Q: Which surface of the target, a PemK-like protein from Eubacteriales, does this 92-residue minibinder cover?

Target: MITEGEIWLVNFPFEENPNQFLPRPVIVLNVDLPQILSTKVTKHDPRATDRYDTPIQYWKEANLKYPSTARVSKTVPLKLSNFIHFIGRANFNDLLKIQEMYTEFFFKHM

Starting binder: QTLKERLKDMLDLLKRFRDGGGSGQHKKQALKVLRSQVIKIVKKNPVDDSEDKIVIELLSALKELLKKIDEKLDSESFFSSSNSDDDDDDEY

A: Mostly the target's helical stretch from Phe92 to Lys108, plus strand residues from Leu29 to Leu37 and the loop residue Glu4. The binder's second helix supplies most contacts and its first helix the rest. All structures and outcomes here come from a prediction model, so real binding may differ.

Q: The first trial is Leu13→Arg/Ile41→Leu/Asn83→Tyr. Binder Leu13 rests on target Phe107 and Ile41 on target Leu96, while Asn83 is in a loop without lasting contact. What happens?

A: The variant is predicted to bind worse than the start, and its placement is uncertain. A charge beside an aromatic patch may be costly, but the substitutions cannot be judged separately.

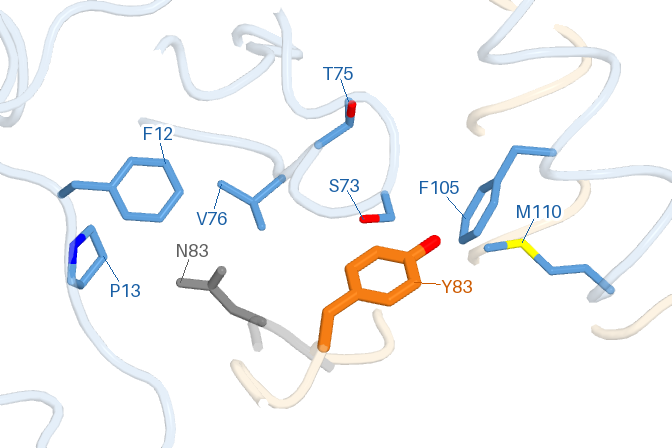
Asn83→Tyr near target Phe12, Phe105 and Met110, with the old side chain gray, the new one orange and target residues blue. Only one of the repeated predictions is pictured each time, with dashes for its possible hydrogen bonds; a bond that most other predictions lack is treated as absent in the text.

Q: What about Phe17→Ile/Tyr92→Pro? The first-helix Phe17 lies against target Phe106 and Phe107; binder Tyr92 makes no stable contact.

A: The predicted effect is negative. With no reliable pose, either substitution could be responsible.

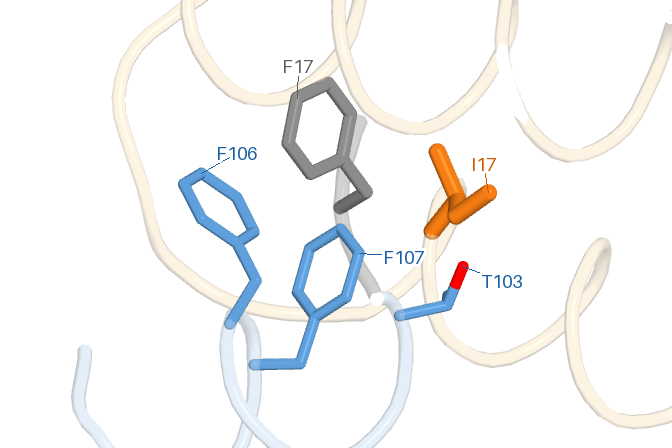
Phe17→Ile with target Thr103, Phe106 and Phe107.

Q: And Phe17→Tyr/Leu34→Lys/Asp90→Gly? Besides that same ring, this replaces a leucine touching target Thr103 and a loop aspartate with no regular partner.

A: The calculation disfavors it and again cannot settle the binder's position. Burying the lysine's charge is one possible cause.

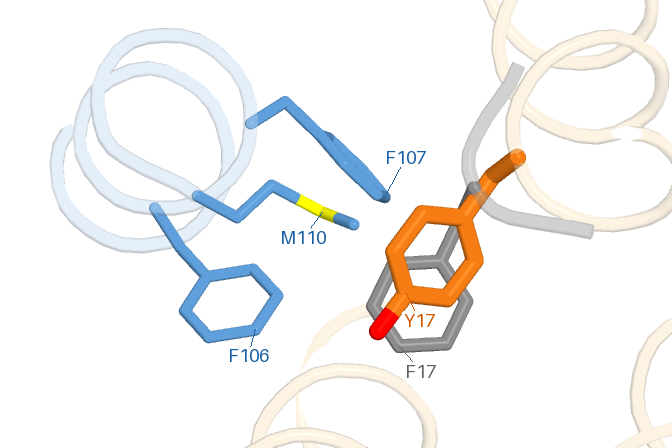
Phe17→Tyr with target Phe106, Phe107 and Met110.

Q: Next is Gln29→Tyr/Asp90→Met. Binder Gln29, on the second helix, hydrogen-bonds to target Gln35 and touches Leu37.

A: It is predicted to be roughly harmless, though the doubtful pose says little about the tyrosine's fit. The starting design remains the incumbent, the best so far.

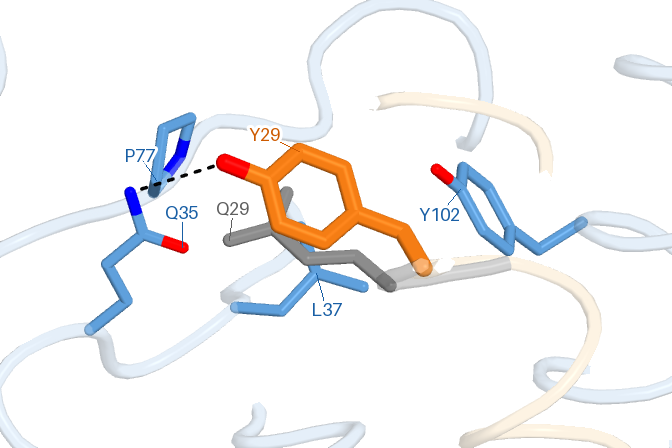
Gln29→Tyr with target Gln35, Leu37, Pro77 and Tyr102.

Q: How does Gln37→Val fare? This second-helix glutamine lies against target Leu96, Gln99 and Glu100 and hydrogen-bonds to Thr103.

A: It is predicted to bind better and becomes the incumbent. Valine keeps the packing without the Thr103 bond. Binder Lys40 gains a hydrogen bond to target Gln99, while binder Gln25 loses one to target Gln35. A compact nonpolar group probably suits the spot beside Leu96, and costs less to strip of water than an amide.

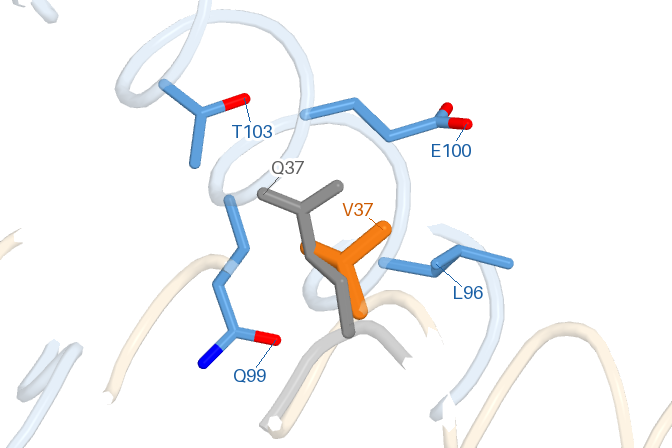
Gln37→Val with target Leu96, Gln99, Glu100 and Thr103.

Q: Then comes Val33→His/Val37→His/Lys40→Thr. Val33 nestles among target Leu29, Asn30, Gln99, Tyr102 and Thr103, a turn from Val37. Lys40 pairs with target Glu4, bonds to Gln99 and lies along Phe92, Leu95 and Leu96.

A: This is predicted to be very harmful, and no dependable pose emerges. The histidines may crowd the interface's center, and threonine cannot form the salt bridge, but their shares are unknown.

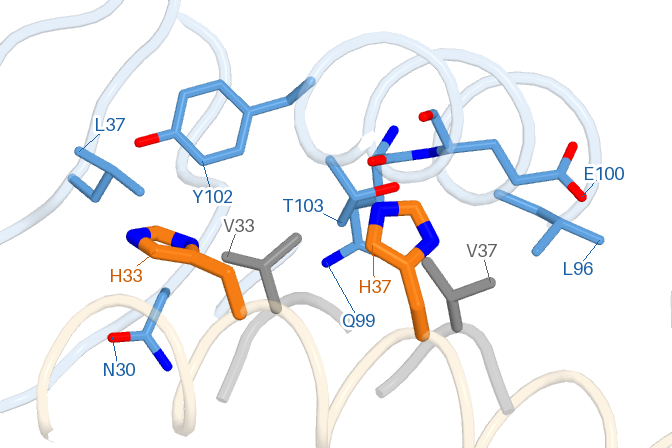
Val33→His/Val37→His laid onto the incumbent's pose, with target Asn30, Leu96, Gln99, Tyr102 and Thr103.

Q: What does Gln29→Val do? In the incumbent, this glutamine hydrogen-bonds to target Asn30 and touches Leu37.

A: Its predicted effect is negative. Valine still meets Leu37 but cannot bond to Asn30, which suggests this position benefits from a polar group. A new backbone hydrogen bond between binder Asp90 and target Arg24 does not compensate.

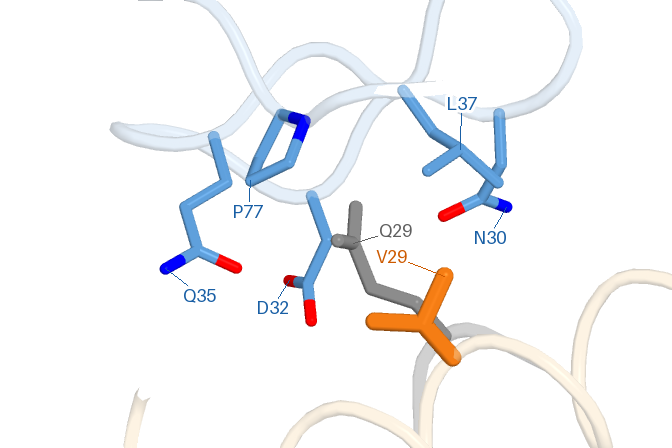
Gln29→Val with target Asn30, Asp32, Gln35 and Leu37.

Q: And Met10→Gln/Gln29→His/Val42→Ile? Gln29 has those same partners, while neither Met10 in the first helix nor Val42 in the second holds a contact.

A: The calculation favors the set, and all three carry forward. His29 hydrogen-bonds to target Asn30 and Gln35 and fits against Asp32 and Leu37. Binder Gln25 and Lys28 also engage target Asp32. Gln10 only grazes target Glu100, and Ile42 stays clear. A ring that both packs and hydrogen-bonds plausibly suits this mixed surface, though histidine's contribution is not isolated.

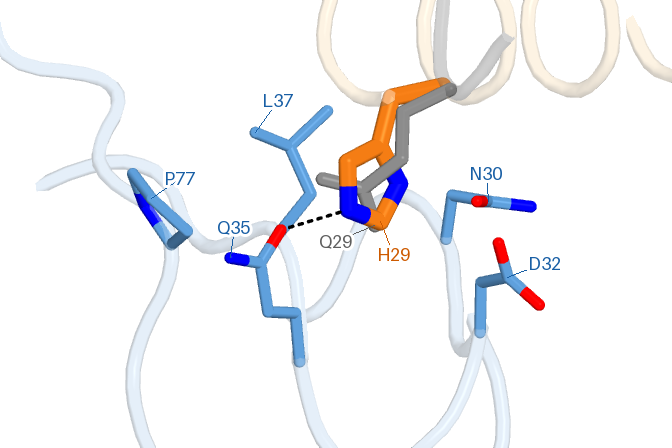
Gln29→His with target Asn30, Asp32, Gln35 and Leu37.

Q: What of Glu51→Lys, in a binder loop away from the target?

A: Essentially no change is predicted, so the incumbent stays. The lysine finds no partner either, which probably explains why reversing the charge matters so little.

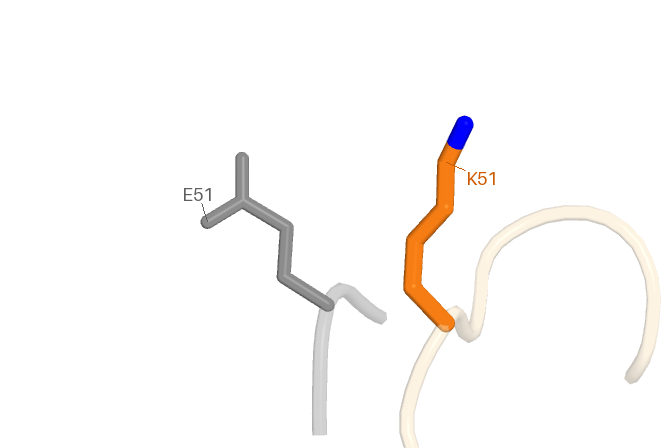
Glu51→Lys, with no target residue close enough to draw.

Q: Now Ala30→Arg/Val33→Ile/Lys40→Arg. Ala30 sits against target Phe106, Val33 still lies by target Tyr102 and Thr103, and Lys40 still pairs with target Glu4.

A: The variant is predicted to bind far worse, with no trustworthy placement. Every substitution adds bulk to the contact face, so crowding is a reasonable guess, particularly where arginine replaces alanine.

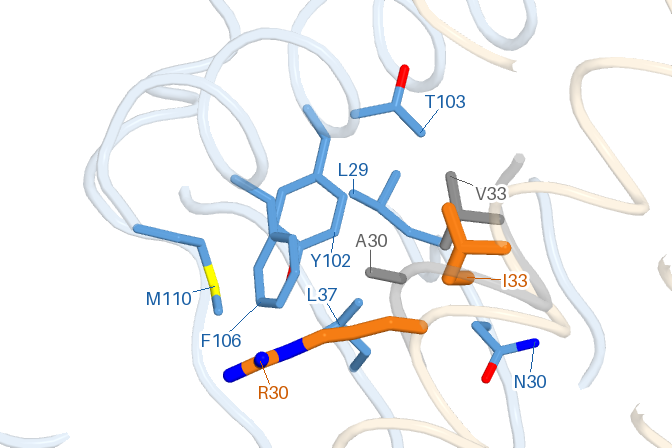
Val33→Ile/Ala30→Arg laid onto the incumbent's pose, with target Leu29, Tyr102, Thr103 and Phe106.

Q: How about His26→Leu/Lys27→Phe, on the second helix? His26 leans on target Phe106, which Lys27 merely brushes.

A: The predicted effect is positive, making this the incumbent. Leu26 keeps the Phe106 contact, and Phe27 covers target Phe106 and Met110. Together they likely shield this greasy patch from water better than the polar pair does.

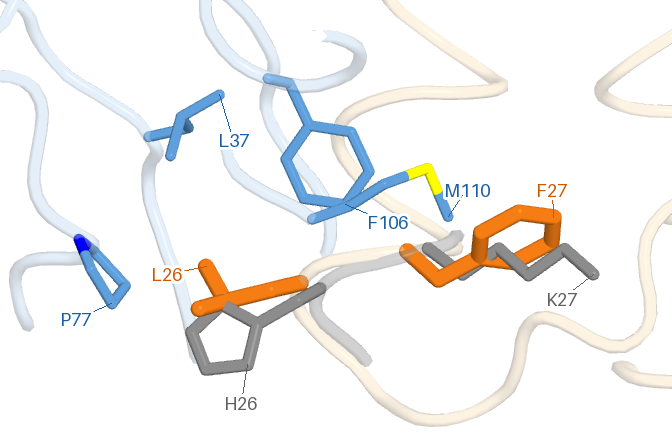
His26→Leu/Lys27→Phe with target Leu37, Pro77, Phe106 and Met110.

Q: What happens with Phe17→Val? At this point the ring contacts target Phe106.

A: It is predicted to be helpful and is kept. The binder shifts, bringing its Val17, Phe27 and Ala30 against target Phe107. Binder Leu13 moves from Phe107 to target Lys108, and Lys40 leaves target Leu95. The smaller side chain may let the helices settle around Phe107. The earlier, similar isoleucine came with another substitution and before Phe27, so the benefit may depend on context.

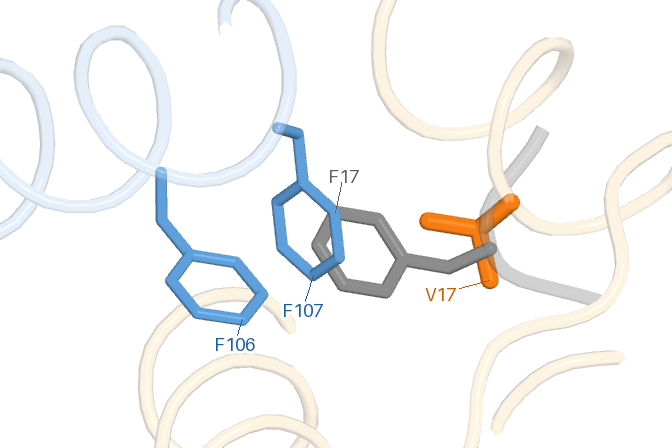
Phe17→Val with target Phe106 and Phe107.

Q: Next, Arg16→Ala/Gln25→Lys/Phe27→Val. Arg16 skims target Phe107 and Lys108, Gln25 skims target Gln35, and Phe27 spans target Phe106, Phe107 and Met110.

A: The calculation disfavors this combination. Ala16 loses touch, Lys25 only grazes target Asp32 and Gln35, and Val27 retains just Phe106. Binder Leu26 gains target Pro77, while Leu13 loses target Lys108. Reduced coverage of the hydrophobic patch is a likely cause, though this trial cannot isolate it.

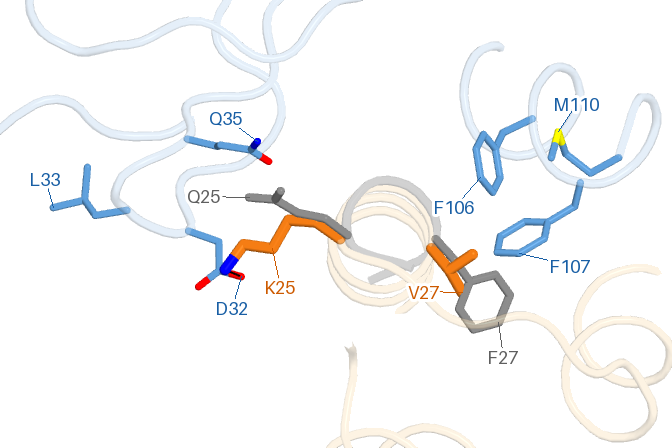
Phe27→Val/Gln25→Lys with target Asp32, Gln35, Phe106, Phe107 and Met110.

Q: And Lys43→Gln, at a second-helix position with no lasting target contact?

A: It is predicted to be harmless but no gain, and is not kept. Glutamine likewise stays out of the interface.

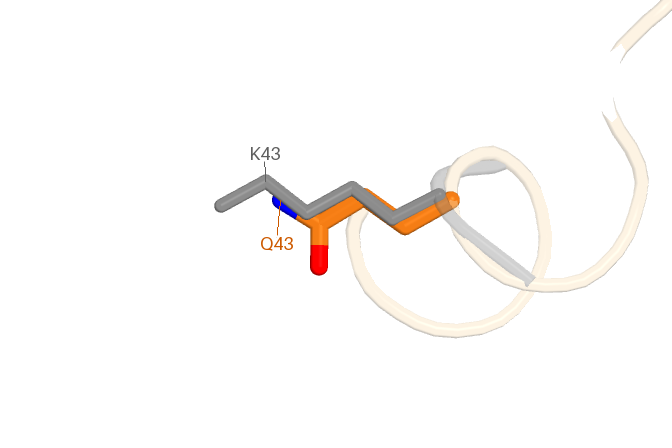
Lys43→Gln, with no target residue near enough to show.

Q: What about Phe27→Leu/Lys28→Tyr? Phe27 covers the patch just described, and Lys28 forms a salt bridge with target Asp32.

A: The pair is predicted to be harmful. Leu27 reaches Phe106 and Phe107 but not Met110, and Tyr28 touches Asp32 without charge pairing. The pose moves, and binder Lys32 loses its own bridge to Asp32. Binder Leu13 trades target Lys108 for Phe107, and Leu26 meets target Pro77. Both the smaller hydrophobic footprint and the lost bridges could contribute.

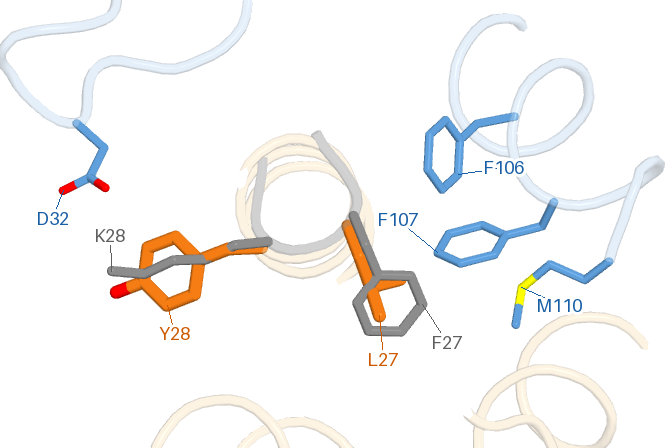
Phe27→Leu/Lys28→Tyr with target Asp32, Phe106, Phe107 and Met110.

Q: How does Arg16→Leu do? This first-helix arginine has only glancing contact with target Phe107 and Lys108.

A: The predicted effect is about neutral, and Arg16 stays. Leucine settles against Phe107 as the pose shifts; the contacts do not explain why this brings no gain.

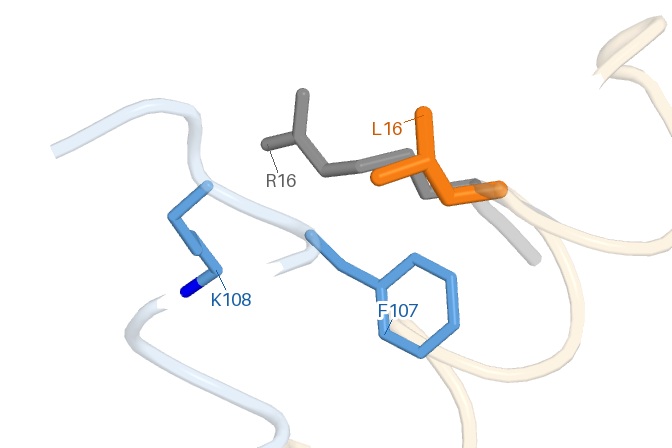
Arg16→Leu with target Phe107 and Lys108.

Q: And Phe27→Val alone, replacing the ring that spans target Phe106, Phe107 and Met110?

A: It is predicted to bind worse. Valine holds only Phe106. Binder Leu13 again swaps target Lys108 for Phe107, and Leu26 picks up target Pro77, without making up the loss. As with leucine, the shorter reach to Met110 suggests this position needs a large side chain.

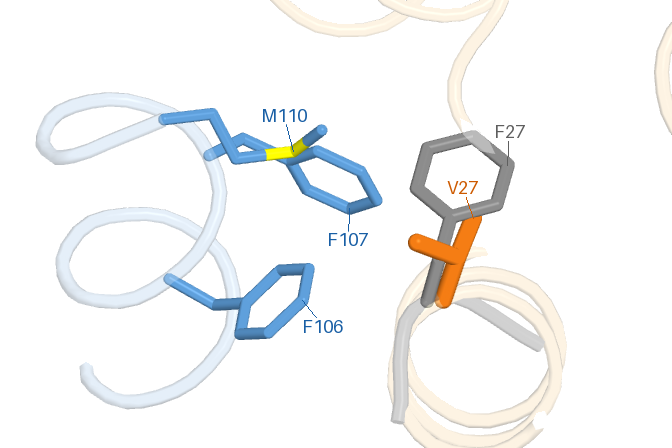
Phe27→Val with target Phe106, Phe107 and Met110.

Q: Which design comes out best?

A: The incumbent carrying Met10→Gln/Phe17→Val/His26→Leu/Lys27→Phe/Gln29→His/Gln37→Val/Val42→Ile. It is predicted to bind far better than the start, with a confidently modelled interface.

Final binder: QTLKERLKDQLDLLKRVRDGGGSGQLFKHALKVLRSVVIKIIKKNPVDDSEDKIVIELLSALKELLKKIDEKLDSESFFSSSNSDDDDDDEY

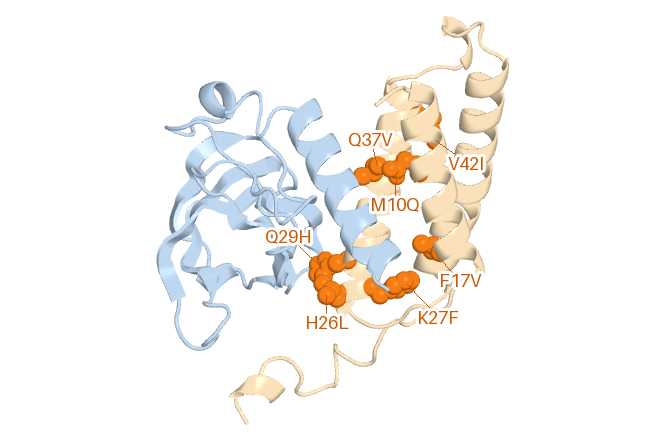
The final complex, with the target pale blue, the binder pale orange and side chains that differ from the start as orange spheres.

Q: So what does this target want from a binder?

A: The predictions favor hydrophobic cover over target Phe106, Phe107 and Met110: a large aromatic at binder position 27, with Leu26 and the smaller Val17 around it. Along the target helix, they favor compact nonpolar residues, namely binder Ala30, Val33 and Val37. At binder position 29, the preference is for a hydrogen-bonding side chain such as histidine, facing target Asn30 and Gln35. The best design also keeps salt bridges from binder Lys28 and Lys32 to target Asp32, Lys40 to target Glu4, and Arg6 to target Glu100.

The predictions argue against shrinking binder Phe27 or putting valine at 29. They also caution against bulk or charge at binder positions 30, 33, 34 and 37, though that evidence comes only from combined substitutions.